The target is thioredoxin from the Terrabacteria group.

Target sequence: MEIKITDANFEEEVIKSGIPVLVDFYADWCGPCKMMAPLVSEMAQKYEGRCKVGKCNVDENPKTAEKFRIMSIPTFLLFKEGAAVQTAVGGMSKAELEAKIDQVLS

Starting nanobody, numbered sequentially along the chain: QVQLQESGGGLVQAGGSLRLSCAASGYTEIIDPMGWYRQAPGKEREFVAAISKTGITSYADSVKGRFTISRDNAKNTVYLQMNSLKPEDTAVYYCAAIEKGGKTWAYWGQGTQVTVSS

This is the structural model for those sequences.
Amino acid sequence: MEIKITDANFEEEVIKSGIPVLVDFYADWCGPCKMMAPLVSEMAQKYEGRCKVGKCNVDENPKTAEKFRIMSIPTFLLFKEGAAVQTAVGGMSKAELEAKIDQVLS
Amino acid sequence: QVQLQESGGGLVQAGGSLRLSCAASGYTEIIDPMGWYRQAPGKEREFVAAISKTGITSYADSVKGRFTISRDNAKNTVYLQMNSLKPEDTAVYYCAAIEKGGKTWAYWGQGTQVTVSS
């Protein structure tokens, strides 16, 4: 199940996480974000216990969006040990998203 | 309360470029984001690109890398730079906007025709 990531909980849920975290930066008006939503949900189930999967609404969480300089959505950041180690901008295939997560887990 | 007016459409050869503009007027404080949809004959209206007042963008996969959306907040105007145009980009392009707090594209322009000849 995806985690709701906010300005208030980002430090605890993402930075202090003991396992890697994928964060999907999105907005409700973003067509490609809506197309990616089922895939992101699938990744949350597939990687349960190995990688947390979170979603951060950029309209509701401007501090987090600004901190990571989110300029286009969807944007996926992968965090490991409190640092962003992978960035992917735009929609992508299931295989592409899986490869990025697997790379961080390796 | 909000009016959207498109301009810049026309006929262009494949590989060419066009720049669309959409000027918002009226009570524009209540809208964010602004963007573009298009509708080809016999097809459903589809998302093209959008931009928020803070400059965050989103693009449909079919136009990513070829189209660039930008805005001038002082003029309440958004622009769509369309490069490397293809015949499949032929459509009526509609400017649209969401009322703040809503999730629905509530405001629409009348549309501007873009035709890309092969």

All structures and binding effects here are predicted rather than measured, and they could be mistaken.

## Design 1: Y59->F

What happens when the binder's Y59, in CDR2, becomes phenylalanine?

Prediction: Binding is expected to stay about the same. The tyrosine only grazes the target's P32, and phenylalanine grazes P32, S72 and I73. The hydroxyl appears to contribute little, and the starting design is kept.

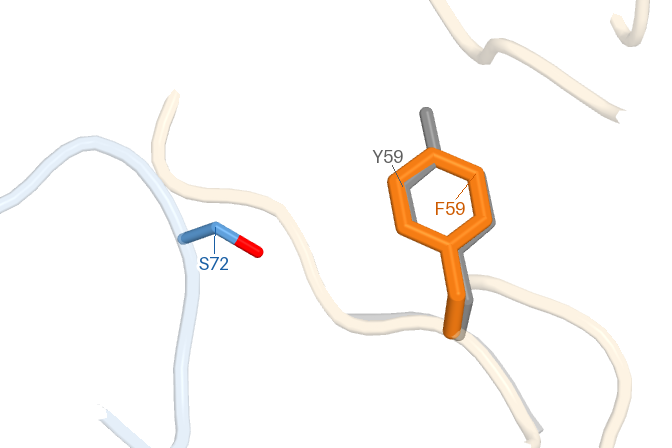
Y59->F near the target's S72, with the old side chain in gray, the new one in orange and target residues in blue. Only one of the repeated predictions is pictured each time, with dashes for its possible hydrogen bonds; the description keeps to bonds found in a majority of the models.

## Design 2: S58->D

How does aspartate fare in place of the binder's S58, also in CDR2?

Prediction: The design is far less likely to bind, by the model. Serine rests against the target's C30 and I73 and hydrogen-bonds to the I73 backbone, whereas aspartate touches only P32. The binder's F47 also loses the target's G31 and P32, and its I56 loses W29. A charge is probably costly in such nonpolar surroundings.

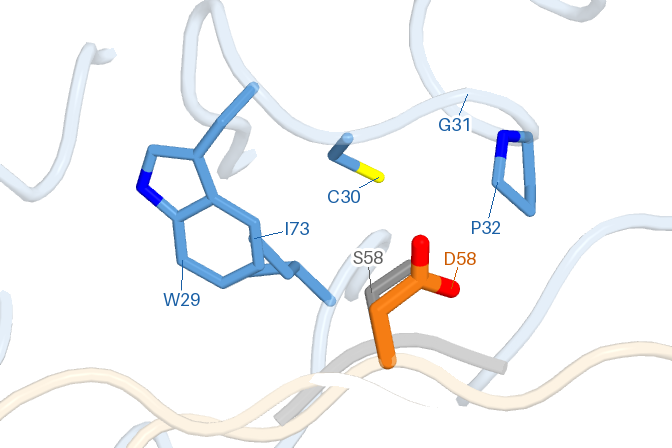
S58->D with the target's W29, C30, G31, P32 and I73.

## Design 3: S58->F

What does phenylalanine do at the same position?

Prediction: Computed binding is much weaker. The model cannot place the binder on the target with confidence, so there are no new contacts to read. The ring may be too large for the space serine occupies beside the target's C30 and I73.

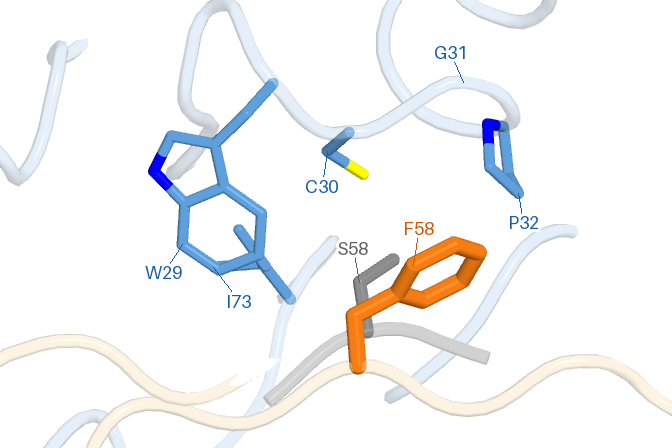
S58->F with the target's W29, C30, G31, P32 and I73.

## Design 4: S58->L

And if the binder's S58 becomes leucine?

Prediction: This is expected to hurt. Leucine lies against the target's W29, C30 and P32 but gives up serine's contact and hydrogen bond with I73. The binder's F47 loses G31 and P32, its I56 trades W29 for S72, and its D32 comes near the target's like-charged D59. The extra bulk seems to shift the binder.

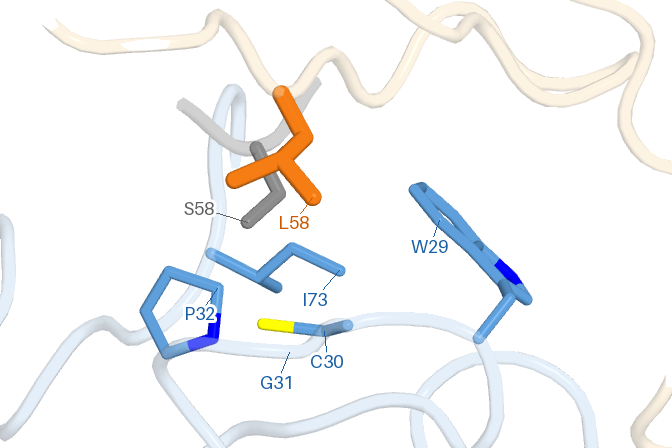
S58->L with the target's W29, C30, G31, P32 and I73.

## Design 5: P33->L

What follows from replacing the binder's P33, in CDR1, with leucine?

Prediction: The replacement is computed to be strongly unfavorable. Both residues contact the target's W29, but with leucine the binder's I98 loses W29 and its F47 loses the target's G31. The longer side chain may hold these neighbors away.

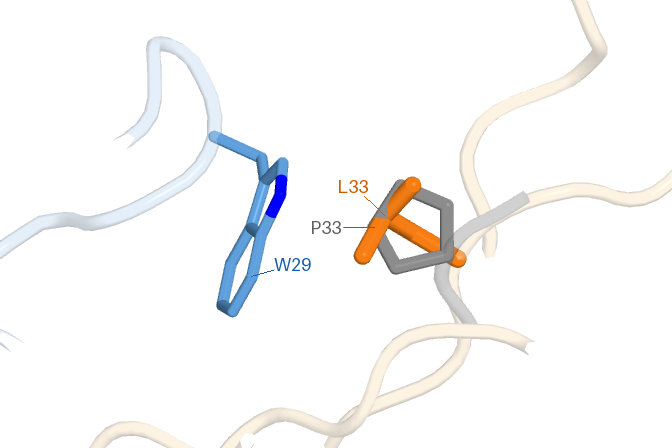
P33->L beside the target's W29.

## Design 6: A50->W

How does the model respond to tryptophan at the binder's A50, in CDR2?

Prediction: Binding becomes much less likely. Alanine's methyl group sits against the target's W29, and with tryptophan no reliable arrangement of the complex emerges. There is probably no room for another large ring here.

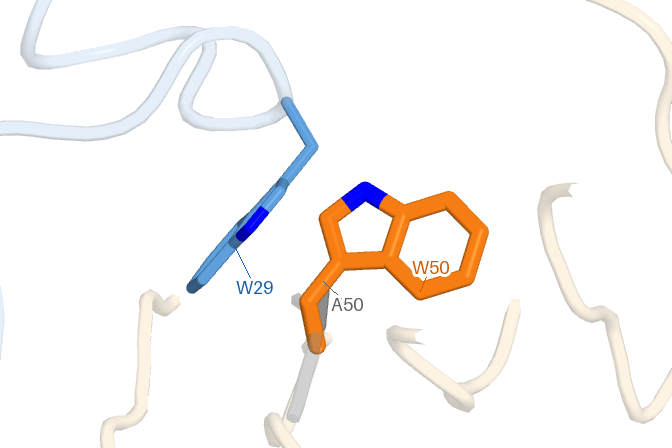
A50->W beside the target's W29.

## Design 7: S58->R

What is the effect of arginine in place of the binder's S58?

Prediction: It is expected to hurt badly, and the model finds no convincing placement. Arginine is both long and charged, which plausibly suits the space by the target's C30 and I73 poorly.

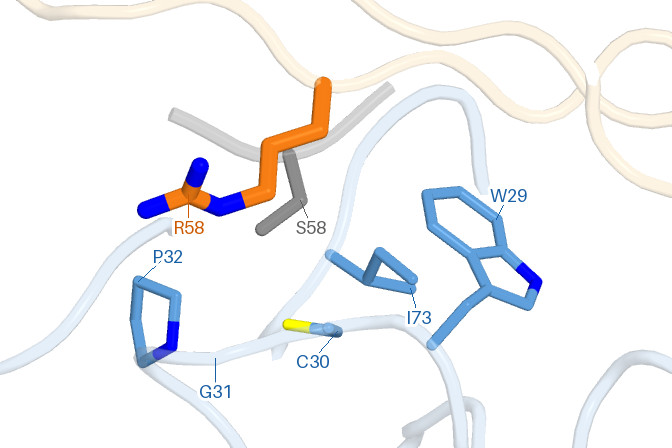
S58->R with the target's W29, C30, G31, P32 and I73.

## Design 8: P33->V

What happens when the binder's P33 becomes valine?

Prediction: The model makes binding more likely, and this becomes the best design so far. Valine touches the target's W29 just as proline does, so the contacts do not explain the gain. Being shorter than leucine, it may fit against the ring without crowding its neighbors.

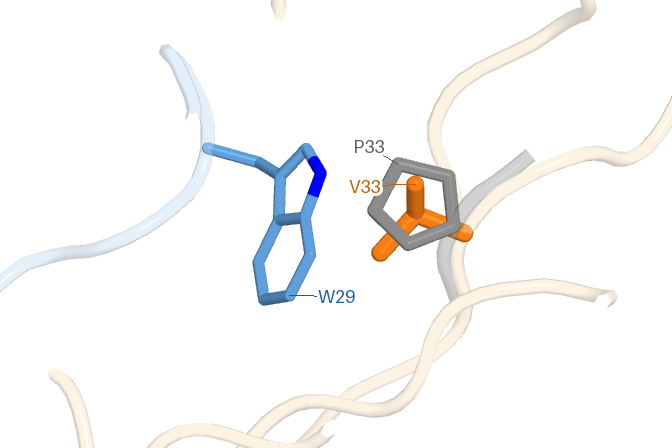
P33->V beside the target's W29.

## Design 9: S58->A

With V33 in place, how does alanine do at the binder's S58?

Prediction: The replacement is computed to be favorable, and A58 joins V33 in the best design so far. Serine at this stage contacts the target's W29, C30 and I73. Alanine keeps these contacts and drops the hydrogen bond to the I73 backbone. A small nonpolar group apparently suits this spot better than a hydroxyl, even a hydrogen-bonded one.

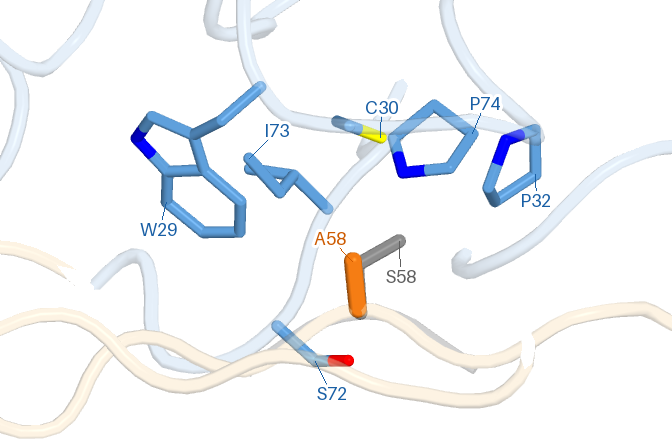
S58->A among the target's W29, C30, P32, S72, I73 and P74.

## Design 10: A58->Y

What if the binder's A58 becomes tyrosine?

Prediction: The design is far less likely to bind, by the model, so alanine stays. Its fit against the target's W29, C30 and I73 gives way to a complex that cannot be modelled confidently. As with phenylalanine, size is the likely cause.

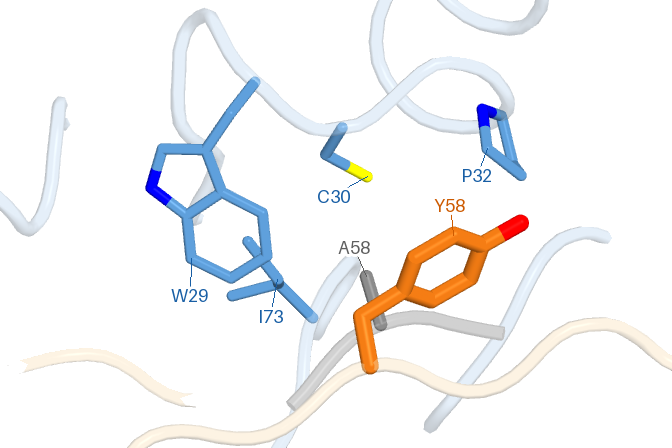
A58->Y with the target's W29, C30, P32 and I73.

## Design 11: K103->R

How does arginine compare with the binder's K103, in CDR3?

Prediction: Computed binding hardly changes, and lysine is retained. Lysine forms a salt bridge with the target's D28, while arginine only brushes that residue. This suggests that the close pairing is not essential, though both side chains are positive.

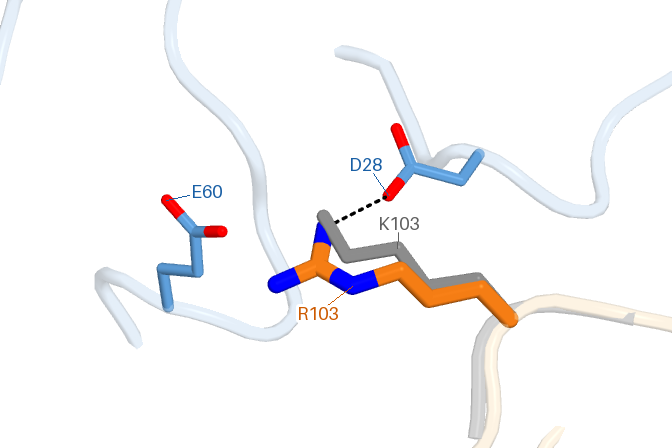
K103->R near the target's D28 and E60.

## Design 12: I56->V

What comes of replacing the binder's I56, in CDR2, with valine?

Prediction: The effect is computed to be neutral, and isoleucine stays. It contacts the target's W29, V58 and I73, while the shorter valine reaches only W29 and I73. The contact with the target's V58 seems dispensable.

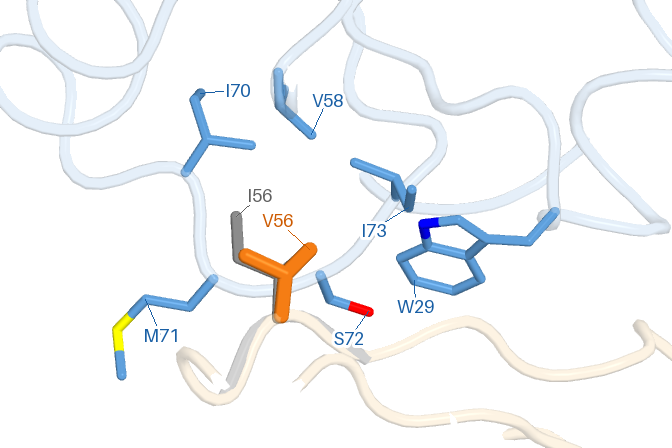
I56->V among the target's W29, V58, I70, M71, S72 and I73.

## Design 13: G55->M

What does methionine do at the binder's G55, in CDR2?

Prediction: It is expected neither to help nor to hurt, and is not kept. Glycine and methionine alike only skim the target's M71, so the added side chain appears to find little to rest against.

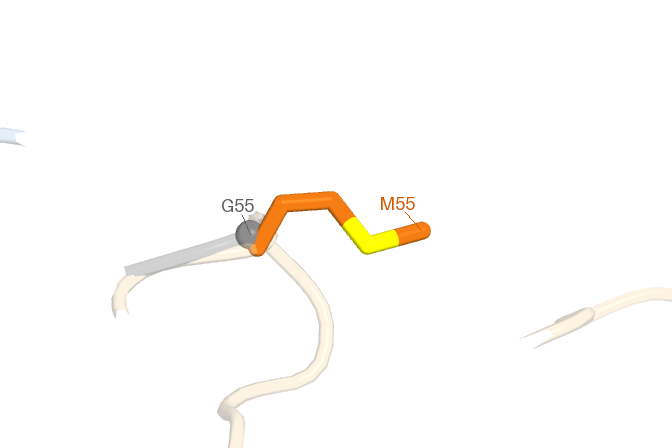
G55->M, with no target residue close enough to be drawn.

## Design 14: Y59->N

How does asparagine fare at the binder's Y59?

Prediction: The design is about as likely to bind as before, by the model, and tyrosine remains. Tyrosine lightly touches the target's P32, S72 and I73, and asparagine just P32 and I73. An aromatic ring seems unnecessary at this edge of the interface.

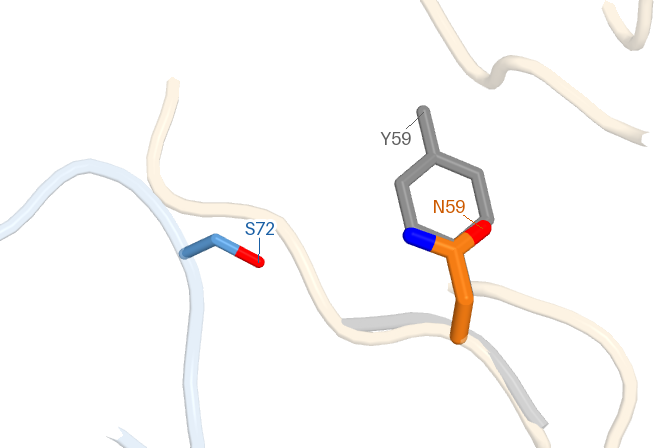
Y59->N near the target's S72.

## Design 15: V33->L

What happens when the binder's V33 becomes leucine?

Prediction: Modelled binding is much weaker, so valine is kept. Both touch the target's W29, and the contacts alone do not account for the drop. Leucine also does poorly against proline here, which points to limited room beside the ring.

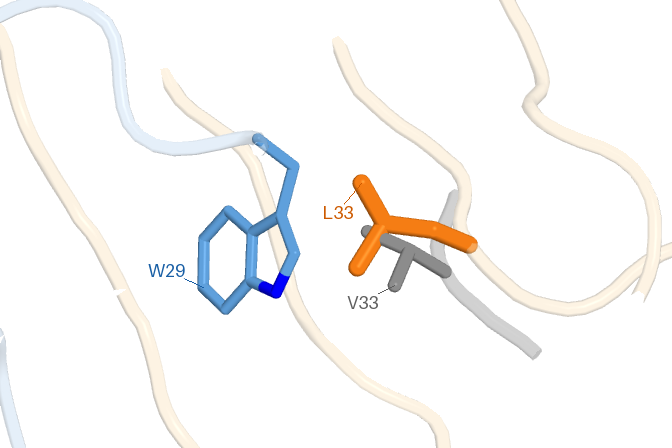
V33->L beside the target's W29.

## Design 16: T57->I

What is the effect of isoleucine at the binder's T57, in CDR2?

Prediction: Little change in binding is expected, and threonine stays. Its side-chain hydrogen bonds to the target's S72 and the M71 backbone disappear. The binder's backbone still bonds to S72 and to the backbones of M71 and I73, which probably matters more than the hydroxyl.

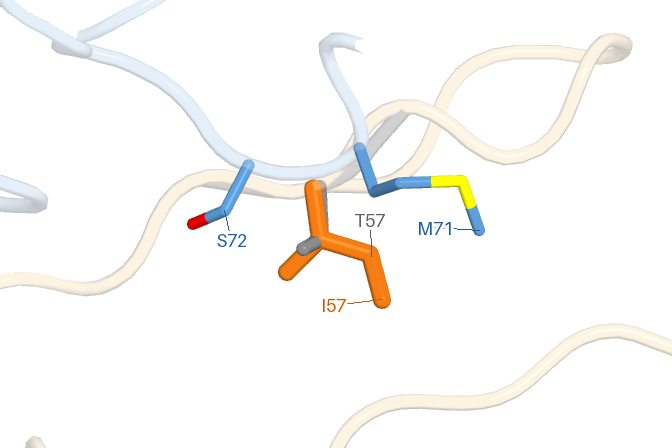
T57->I beside the target's M71 and S72.

## Design 17: W105->F

How does phenylalanine compare with the binder's W105, in CDR3?

Prediction: The model rates binding about the same, and tryptophan is retained. It has only a glancing contact with the target's W29, whereas phenylalanine sits against that ring. The closer contact brings no evident benefit.

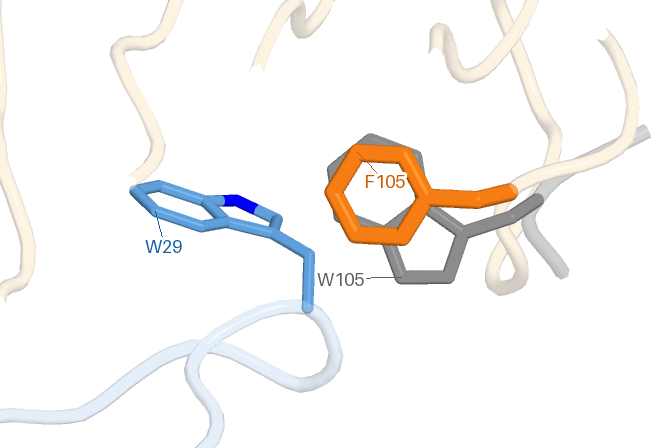
W105->F beside the target's W29.

## Design 18: Y59->M

What follows when the binder's Y59 becomes methionine?

Prediction: Computed binding is essentially unchanged, and the replacement is not adopted. Methionine grazes the target's P32 and I73 but loses tyrosine's light contact with S72. The binder's T57 also loses its hydrogen bonds with S72 and its side-chain bond to M71. Its backbone pairing with M71 and I73 survives, which may be enough.

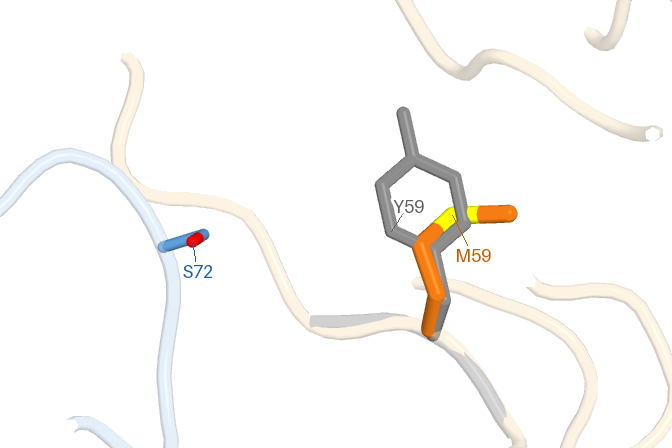
Y59->M near the target's S72.

## Design 19: T57->Y

What does tyrosine do in place of the binder's T57?

Prediction: The replacement is computed to make little difference, and threonine stays. Tyrosine lies against the target's M71 and S72 instead of making threonine's side-chain hydrogen bonds, and the backbone bond to S72 is lost too. Backbone pairing with M71 and I73 again persists, which may explain why so large a side chain is tolerated.

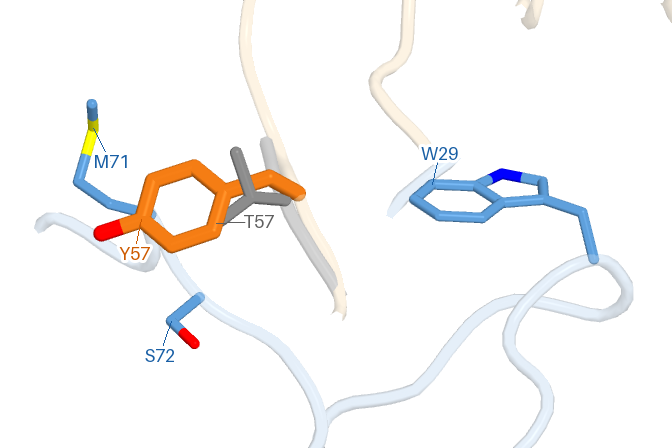
T57->Y with the target's W29, M71 and S72.

## What the predictions favor

The best design overall carries P33->V and S58->A. Its predicted binding is stronger than that of the start, and its interface is modelled with confidence.

Final nanobody: QVQLQESGGGLVQAGGSLRLSCAASGYTEIIDVMGWYRQAPGKEREFVAAISKTGITAYADSVKGRFTISRDNAKNTVYLQMNSLKPEDTAVYYCAAIEKGGKTWAYWGQGTQVTVSS

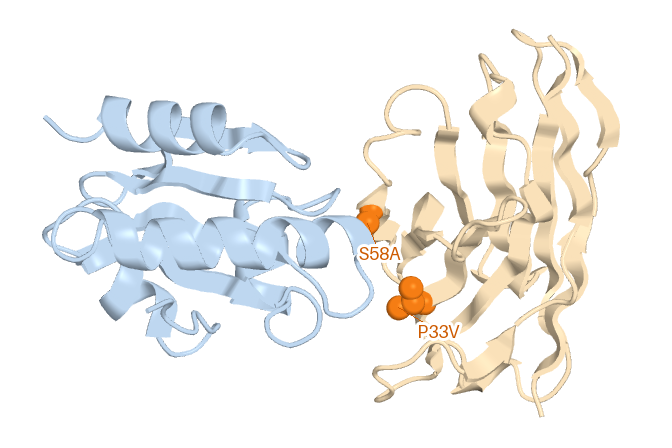
The final complex, with the target in pale blue, the binder in pale orange and the side chains that differ from the start as orange spheres.

The predictions favor a close, mostly nonpolar fit around the target's W29, which is contacted by the binder's V33, A50, S52, I56, A58 and I98. Nearby, the binder's F47 covers the target's G31 and P32. Its K64 hydrogen-bonds to the target's V89 backbone, and its K103 pairs with D28.

Compact side chains do best in this core. At binder position 58, against the target's W29, C30 and I73, alanine is favored over serine. Valine is preferred at 33, alanine beats tryptophan at 50, and either isoleucine or valine serves at 56. Position 57 seems to work mainly through backbone pairing with the target's M71 and I73, and accepts varied side chains. Positions 55, 59, 103 and 105 tolerate the replacements tried, without gaining from them.

What to avoid, by the model, is bulk or charge at binder position 58, leucine at 33 and tryptophan at 50.